# Reading a Nanobody's Grip on TnpB, One Change at a Time

The target is the IS66 family insertion sequence element accessory protein TnpB from an uncultured Sutterella species, possibly one domain of it: MKFPSGNRRITLVVSPVDLRSGYRSLSAIARAALDIDVESGKEIVVFISRRRTCCKVIWCDERGSATLIRGLHVGRFESFLARAEGPSTKHFTAADLEKFLDGDPIYVKRSGLLS

The binder is a nanobody of 126 residues, and this is its starting sequence: QVQLVESGGGLVQAGGSLRLSCAASGNTSNIKKMGWYRQTPGSQRELVATIDKNFGNSAGNTNYVDSVKGRFTISGDNAKNTVYLQMSSLKPEDTAVYYCNLLQWISSLGVYELYWGQGTQVTVSS

Predicted starting complex, target first:
Amino acid sequence: MKFPSGNRRITLVVSPVDLRSGYRSLSAIARAALDIDVESGKEIVVFISRRRTCCKVIWCDERGSATLIRGLHVGRFESFLARAEGPSTKHFTAADLEKFLDGDPIYVKRSGLLS
Amino acid sequence: QVQLVESGGGLVQAGGSLRLSCAASGNTSNIKKMGWYRQTPGSQRELVATIDKNFGNSAGNTNYVDSVKGRFTISGDNAKNTVYLQMSSLKPEDTAVYYCNLLQWISSLGVYELYWGQGTQVTVSS
Repeated sequence: MKFPSGNRRITLVVSPVDLRSGYRSLSAIARAALDIDVESGKEIVVFISRRRTCCKVIWCDERGSATLIRGLHVGRFESFLARAEGPSTKHFTAADLEKFLDGDPIYVKRSGLLS
Repeated sequence: QVQLVESGGGLVQAGGSLRLSCAASGNTSNIKKMGWYRQTPGSQRELVATIDKNFGNSAGNTNYVDSVKGRFTISGDNAKNTVYLQMSSLKPEDTAVYYCNLLQWISSLGVYELYWGQGTQVTVSS
């Protein structure tokens, strides 16, 4: 799915949140838990539900705030390892976000020098 | 499942001080952070200060918006599940409704949830 990311930094919140929350509460979670200011217009934040069947993407521009609500008909959004304390995050490229929103896998490559 | 009650707002002259309180009740397990936000009519709610769950511990972190650094202090009482905002050197631009919030991990649901209080008015006259 194409997404108008521009030059914004893209952060997935790996730890699930209650997605009944709207933009104001999700923006406050980003600030409170991650020190991310969505209202700067320089950040995109992706939140996922516990079952990973729904996500919300929040961002801001000079005209206003925006929320994308994305549900999958089949399958689940990719999961990542969460840390033990507080919400865990992962950085996405724009291409990563577009794959993620389709429910496609995104792989974090590591050096294979031990092969 | 969590209720937040703010108190301590009111009218004060510029240069004065106020202390806001926010008490959490209900299911208060697994609180991760509490904070204060403020809002004027026609604007979005802005961050003022946050404090990590371990209010009195050296590992606990506070964060402030630049406009209140050195004037406002957030603190907490873990035994009472209460946070405070000590506001000093108040300015007319600090006039707003002040809201408390609380970030909680809900173990039974496997999610983070954010709760808000109803707000308390602070008015700073010149």

Residues in both chains are numbered sequentially from the first one shown, not by an antibody scheme. All the structures and binding outcomes below are computed; nobody has measured any of them.

## The site and the starting contacts

Where does the nanobody sit? On the target, helices supply Tyr23, Arg24, Ser25, Ala28, Ile29, Arg31, Ala32, Ala33 and Glu39. Loops add Ser15 to Asp18, Arg20, Asp35, Arg50 and Glu85 to Pro87. The surface is therefore mixed: small greasy side chains on the helices, charges and prolines in the loops.

Most of the binder's contacts come from its third loop, CDR3. Framework residues help: Leu47 packs against the target's Arg31, and Trp116 against Ala28. From CDR1, the side chain of Lys33 hydrogen-bonds to the backbone of Ala32.

## CDR3 beside Asp18, Arg20 and Arg50

What happens with proline in place of Asp52, in CDR2, and arginine in place of Leu109, in CDR3?

Result: predicted affinity holds about level, so the parent sequence stays as it is. Residue 52 has no steady target contact before or after. Leu109 offers a backbone hydrogen bond to the target's Arg50; Arg109 keeps it and adds a salt bridge with Asp18, but lies near the like-charged Arg20. Elsewhere, Trp116 loses its hydrogen bond to Ser25, while the binder's Asn63 gains one to Asp35. Perhaps attraction and repulsion roughly cancel.

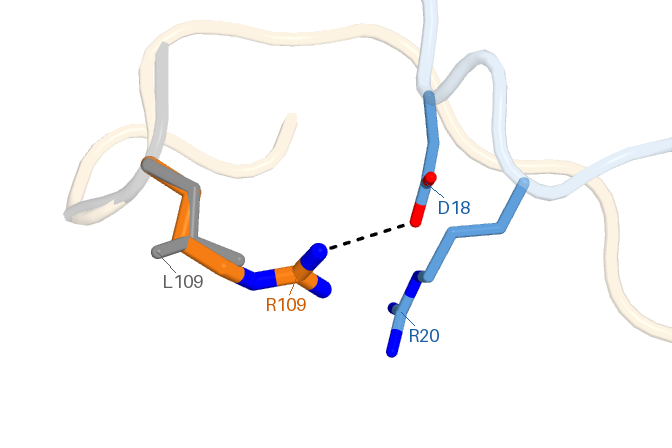
Arginine in place of Leu109, with the old side chain gray, the new one orange, and the target's Asp18 and Arg20 blue. Dashes in these pictures mark polar contacts in a single prediction; a bond that most other predictions lack is treated as absent in the text.

Now put lysine in place of Leu109 and tyrosine in place of Val111, both in CDR3. Does the pair help?

Result: this mutant is predicted to impair binding, and the parent sequence is kept. Val111 packs on the target's Pro16 and Val17, next to Leu109's backbone bond to Arg50. In the mutant, the model finds no dependable placement for the nanobody. Tyrosine is much larger than valine and may crowd this spot, but the two changes cannot be separated.

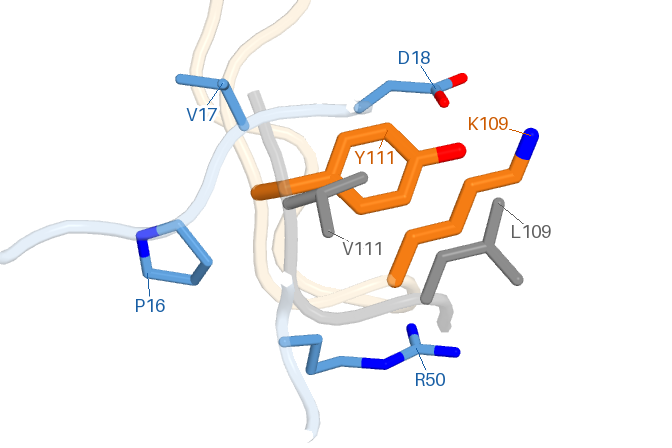
Lysine in place of Leu109 and tyrosine in place of Val111, near the target's Pro16, Val17, Asp18 and Arg50.

What if the charge flips at the end of CDR3, with lysine in place of Glu113, alongside isoleucine in place of Leu114?

Result: the mutant ranks far higher and becomes the parent sequence. Glu113 has a salt bridge with the target's Arg20 but sits against Asp18, a like charge. Lys113 reverses this, pairing with Asp18 and lying near Arg20. Ile114 still packs on Ile29, trading Ser25 for Ala28. Better charge matching against Asp18 may contribute, though the pair came together and neither change earns sole credit.

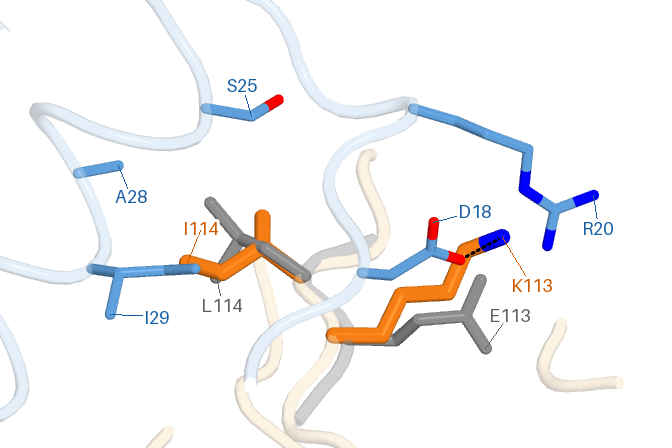
Lysine in place of Glu113 and isoleucine in place of Leu114, with the target's Asp18, Arg20, Ser25, Ala28 and Ile29.

## CDR3 against the proline loops and the helix

Consider serine in place of Gly110 and phenylalanine in place of Tyr112. Is so small an edit harmless?

Result: it is expected to hurt badly, and the parent sequence stands. Gly110 only grazes the target's Pro16 and Arg50. Tyr112 does far more: it packs on Ser15, Gly86 and Pro87, its side chain hydrogen-bonds to Gly86's backbone, and its own backbone bonds with Pro16 and Asp18. The mutant has no reliable predicted placement. Phenylalanine lacks tyrosine's hydroxyl, which may matter, but Ser110 could share the blame.

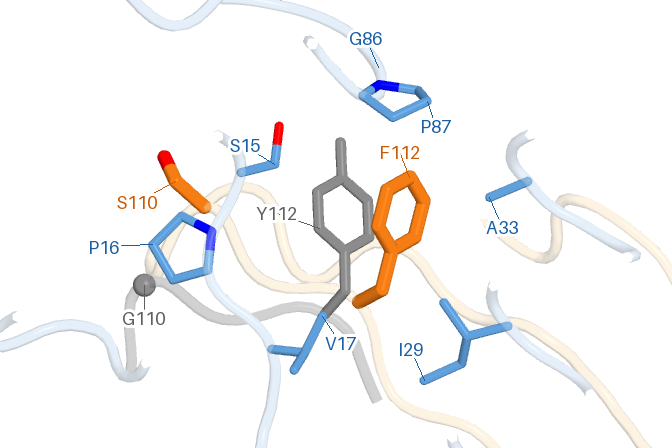
Serine in place of Gly110 and phenylalanine in place of Tyr112, near target residues including Pro16, Gly86 and Pro87.

Can position 111 take an aromatic ring if phenylalanine in place of Val111 is the only change?

Result: predicted affinity falls steeply, so the change is not carried forward. In the parent sequence, Val111 packs on the target's Pro16, Val17 and Asp18. With Phe111, the model no longer settles on a trustworthy arrangement. The likeliest reading is size: the ring may be too bulky here.

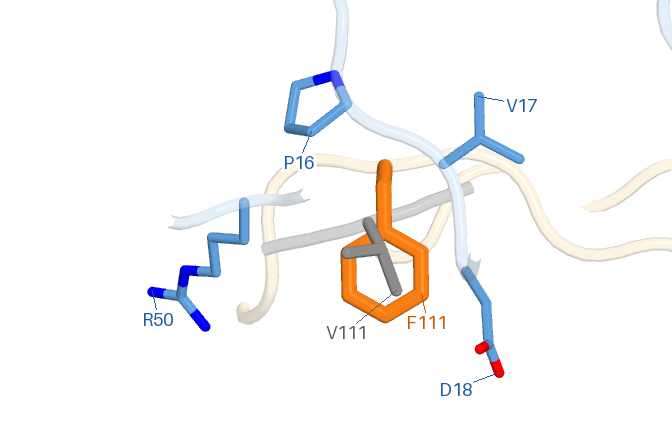
Phenylalanine in place of Val111, with the target's Pro16, Val17, Asp18 and Arg50.

Would smaller steps do better, with threonine in place of Val111 and valine in place of Ile114?

Result: this mutant ranks far lower, and the parent sequence remains. Val111 has its packing on Pro16, Val17 and Asp18 to lose, and Ile114 its packing on the target's Ala28 and Ile29. Neither replacement is placed with any confidence. Threonine is more polar than valine, and valine is smaller than isoleucine, so weaker greasy contact is a possible cause, with no way to say at which position.

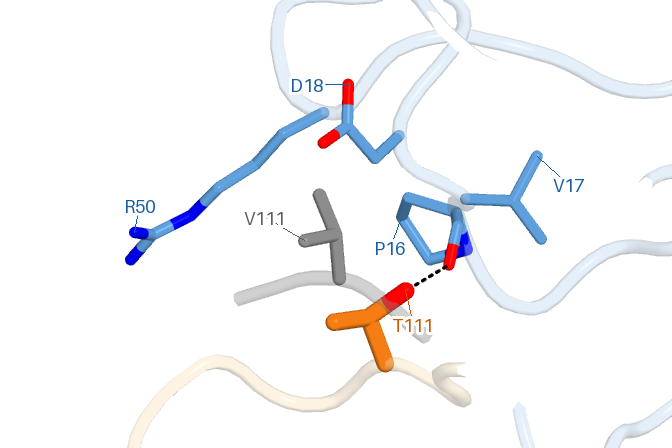
Threonine in place of Val111, with the target's Pro16, Val17, Asp18 and Arg50.

And isoleucine in place of Val111, joined by lysine in place of Ile114?

Result: the pair is predicted to impair binding severely; the parent sequence is unchanged. The same two patches are at stake, the loop at Pro16 to Asp18 and the helix at Ala28 and Ile29, and again the predicted placement is unreliable. A charged lysine suits a greasy neighborhood poorly, which could explain much of the drop, although Ile111 is not cleared.

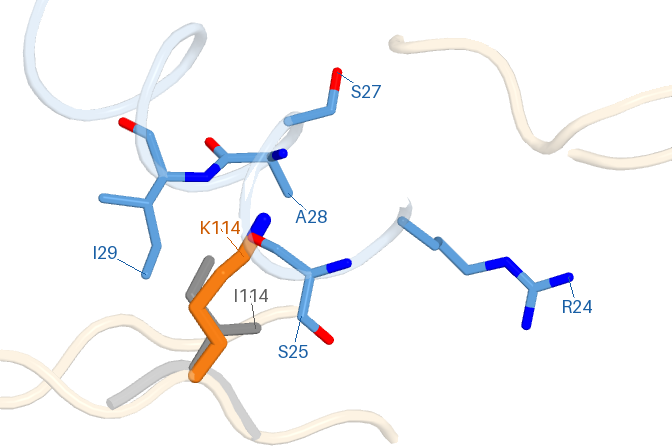
Lysine in place of Ile114, laid onto the earlier design's pose, near the target's Arg24, Ser25, Ser27, Ala28 and Ile29.

## Leu103 and Tyr112

Leu103 lies at the other end of CDR3. What does phenylalanine in place of Leu103 do by itself?

Result: it is expected to hurt, and by a large margin, so leucine stays in the parent sequence. Leu103 packs on the target's Ala33. Phe103 leaves the model without a dependable placement. The added bulk of the ring may not fit against the helix.

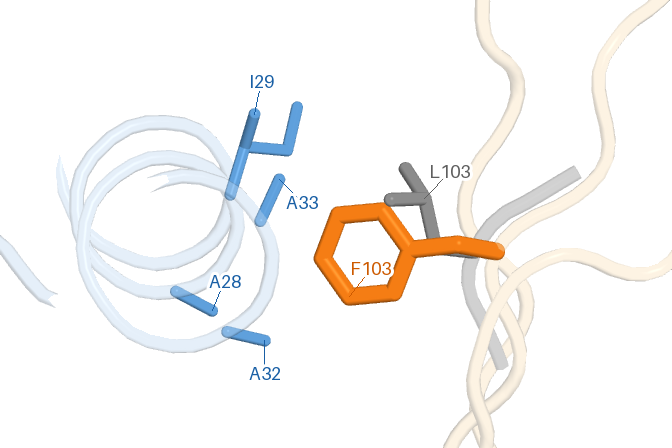
Phenylalanine in place of Leu103, with the target's Ala28, Ile29, Ala32 and Ala33.

Next come glutamate in place of Val111 and tryptophan in place of Tyr112. Does the loop tolerate both?

Result: there is no real shift in predicted affinity, and the parent sequence is retained. Glu111 keeps the packing on Pro16, Val17 and Asp18, though its charge matches that of Asp18. Trp112 still packs on Gly86 and Pro87 and keeps the backbone bond with Pro16, but loses the one with Asp18 and the side-chain bond to Gly86. Another large aromatic side chain may preserve enough contact to offset those losses.

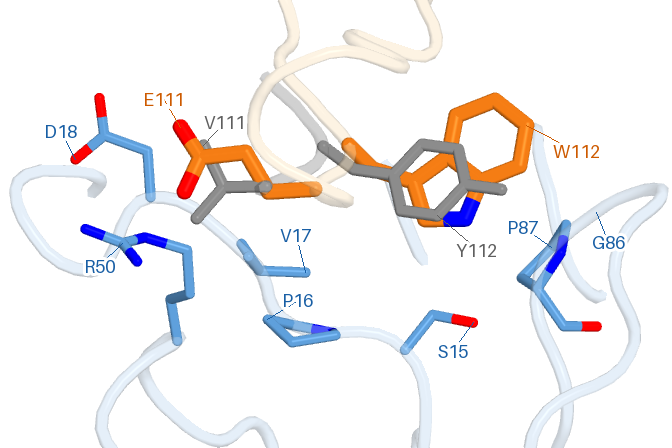
Glutamate in place of Val111 and tryptophan in place of Tyr112, near target residues including Pro16, Asp18, Gly86 and Pro87.

What if the ring goes altogether, with leucine in place of Tyr112 and methionine in place of Leu103?

Result: the mutant ranks far lower, leaving the parent sequence in place. Met103 packs on both Ile29 and Ala33, and residue 112 keeps its backbone bonds with Pro16 and Asp18. However, Leu112 gives up the packing on Ser15, Gly86 and Pro87 and touches Val17 instead. Loss of the aromatic ring is a plausible cause, but Met103 may also contribute.

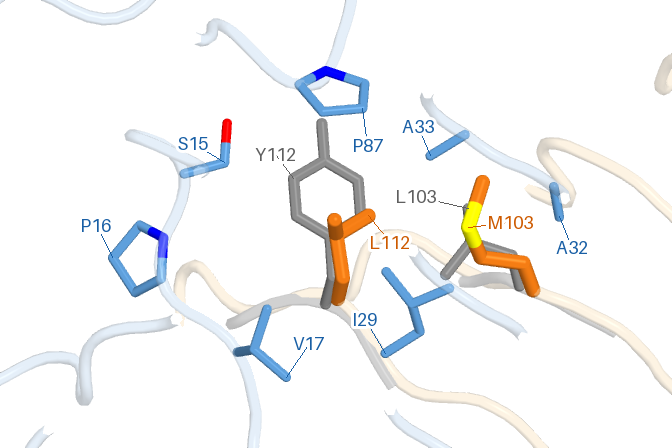
Leucine in place of Tyr112 and methionine in place of Leu103, near target residues including Val17, Ile29, Ala33 and Pro87.

## The middle of CDR3

Can a residue that touches nothing still matter? Try valine in place of Ile106.

Result: the change is predicted to improve binding, and valine enters the parent sequence. Neither Ile106 nor Val106 has a steady target contact, so the contacts do not explain the gain.

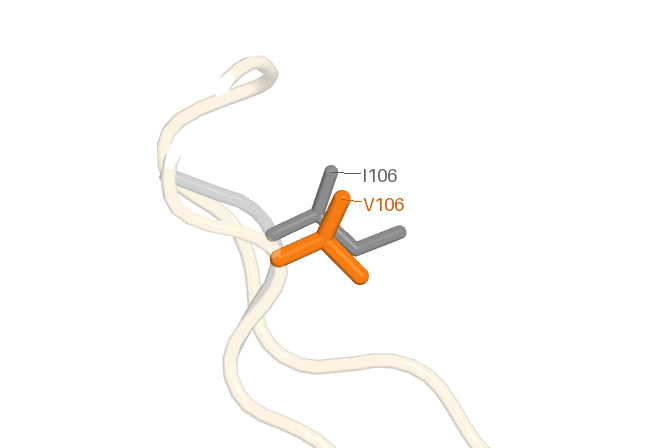
Valine in place of Ile106, where no target residue is close enough to be drawn.

What of phenylalanine in place of Leu109 together with glutamate in place of Gly110?

Result: predicted affinity rises, and both changes join the parent sequence. Residue 109 merely brushes the target's Arg50 before and after. At 110, glycine's slight touch on Pro16 and Arg50 becomes glutamate's packing on Arg50. Opposite charges may favor that contact, but Phe109 could also have a part in the gain.

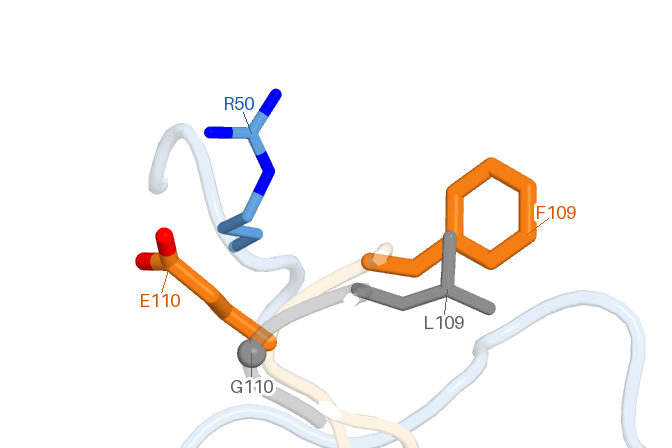
Phenylalanine in place of Leu109 and glutamate in place of Gly110, with the target's Arg50.

## Val111 again, and CDR2

With its neighbors altered, does position 111 now accept phenylalanine in place of Val111?

Result: the mutant ranks far lower, and valine is kept. This time the modelled contacts survive: Phe111 packs on Pro16, Val17 and Asp18, just as Val111 does. The contacts therefore do not explain the fall, though ring size remains a reasonable suspicion.

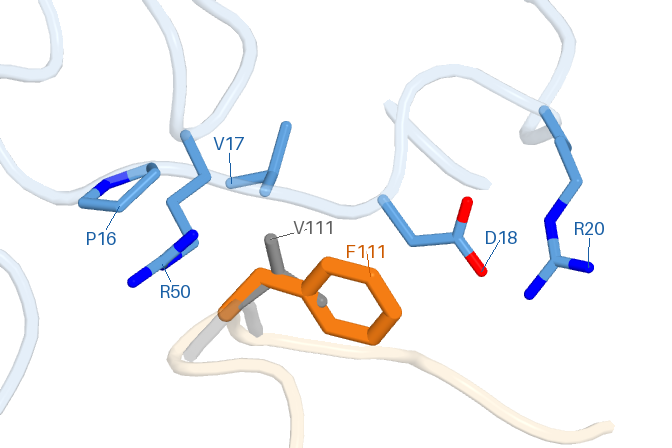
Phenylalanine in place of Val111, with the target's Pro16, Val17, Asp18, Arg20 and Arg50.

Does it help to add a change in CDR2, glycine in place of Lys53, to phenylalanine in place of Val111?

Result: binding is again predicted to suffer heavily, so the parent sequence holds. Residue 53 has no steady target contact in either form, and Phe111 keeps valine's contacts. The outcome matches that of Phe111 alone, so Gly53 offers no visible rescue.

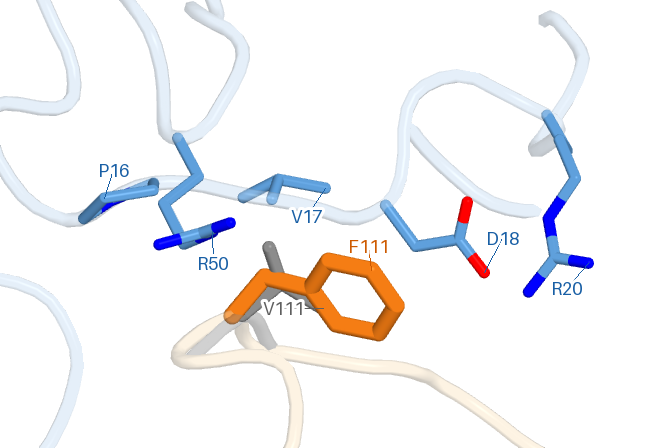
Phenylalanine in place of Val111, from the mutant that also carries glycine at 53, with target residues including Pro16, Val17 and Asp18.

Staying in CDR2, what does aspartate in place of Gly56 do?

Result: it is expected to hurt greatly, and glycine remains. Residue 56 has no steady contact before or after, yet the whole nanobody is predicted to sit differently on the target. Contacts at this position cannot say why.

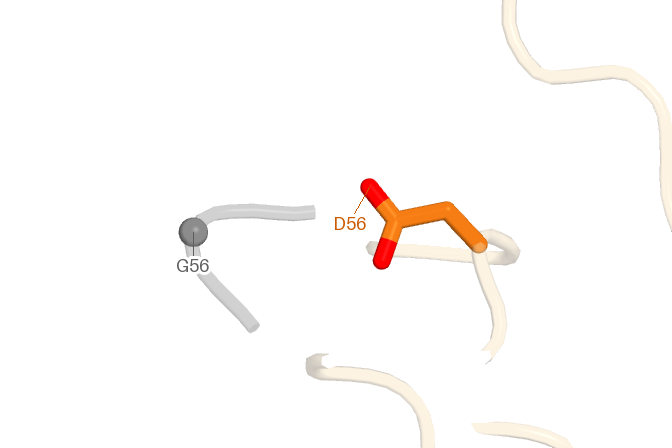
Aspartate in place of Gly56, with the old binder laid onto the new pose and no target residue close enough to be drawn.

## The two ends of CDR3

How does CDR3 respond to asparagine in place of Leu103 and aspartate in place of Phe109?

Result: predicted affinity drops sharply, and neither change is kept. Leu103 lightly touches the target's Ile29 and Ala33, while Phe109 grazes Arg50. The mutant has no well-defined placement. Polar asparagine is a poor match for greasy neighbors, a possible reason, but Asp109 cannot be ruled out.

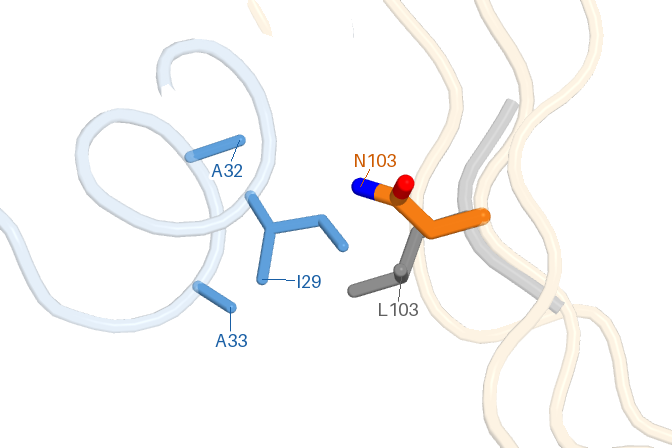
Asparagine in place of Leu103, with the target's Ile29, Ala32 and Ala33.

Finally, what about isoleucine in place of Leu103 and histidine in place of Lys113?

Result: the mutant ranks far lower, and the parent sequence stands. Lys113 packs on Asp18 and forms a salt bridge with it; Leu103 touches Ile29 and Ala33 only lightly. The model gives no firm placement for the replacements. Histidine usually carries less positive charge than lysine, so a weaker pull on Asp18 is one possible cause, with Ile103 another.

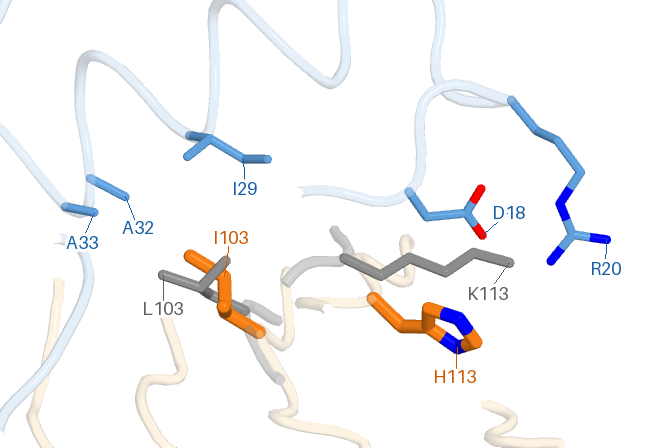
Isoleucine in place of Leu103 and histidine in place of Lys113, with the target's Asp18, Arg20, Ile29, Ala32 and Ala33.

## The assembled design

The best design carries Val106, Phe109, Glu110, Lys113 and Ile114, and is predicted to bind far better than the start. Confidence in its modelled interface is moderate. Its full sequence is: QVQLVESGGGLVQAGGSLRLSCAASGNTSNIKKMGWYRQTPGSQRELVATIDKNFGNSAGNTNYVDSVKGRFTISGDNAKNTVYLQMSSLKPEDTAVYYCNLLQWVSSFEVYKIYWGQGTQVTVSS

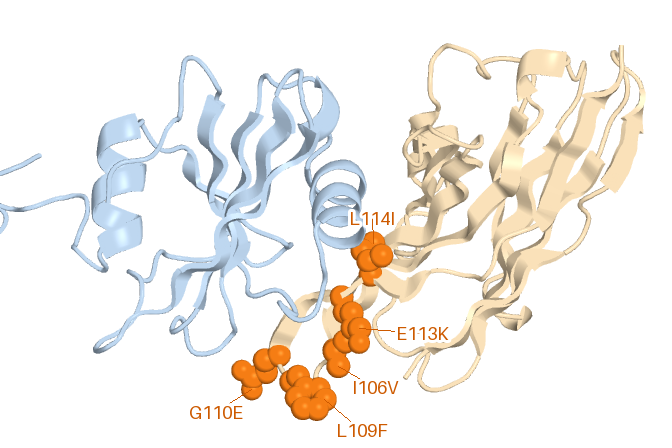
The whole final complex, target pale blue and binder pale orange, with the side chains that differ from the start as orange spheres.

## What this target wants from a binder

Which positions carry the interface? Mostly those in CDR3. At 111, facing Pro16 to Asp18, the predictions favor compact valine and consistently disfavor phenylalanine. Glutamate was tolerated there alongside Trp112. At 112, they favor a large aromatic side chain with some polar character against Gly86 and Pro87: tyrosine, or perhaps tryptophan. Phenylalanine and leucine fared badly, each with a partner change.

Beside Asp18, lysine at 113 looks better than glutamate or histidine, though neither comparison was made in isolation. Against Ala28 and Ile29, position 114 seems to want a greasy side chain of isoleucine's size; valine and lysine both appeared in failing pairs. Leucine is the safest choice at 103, where phenylalanine alone was costly and three other replacements failed in company. Glutamate at 110 may suit Arg50.

What should a designer avoid? The predictions warn against extra bulk at 111 and 103, and against assuming that residues without contacts are free to change: valine at 106 helped, while aspartate at 56 did harm. Lys33, Arg45, Leu47 and Trp116 also touch the target, but no change tested them, so their importance remains open.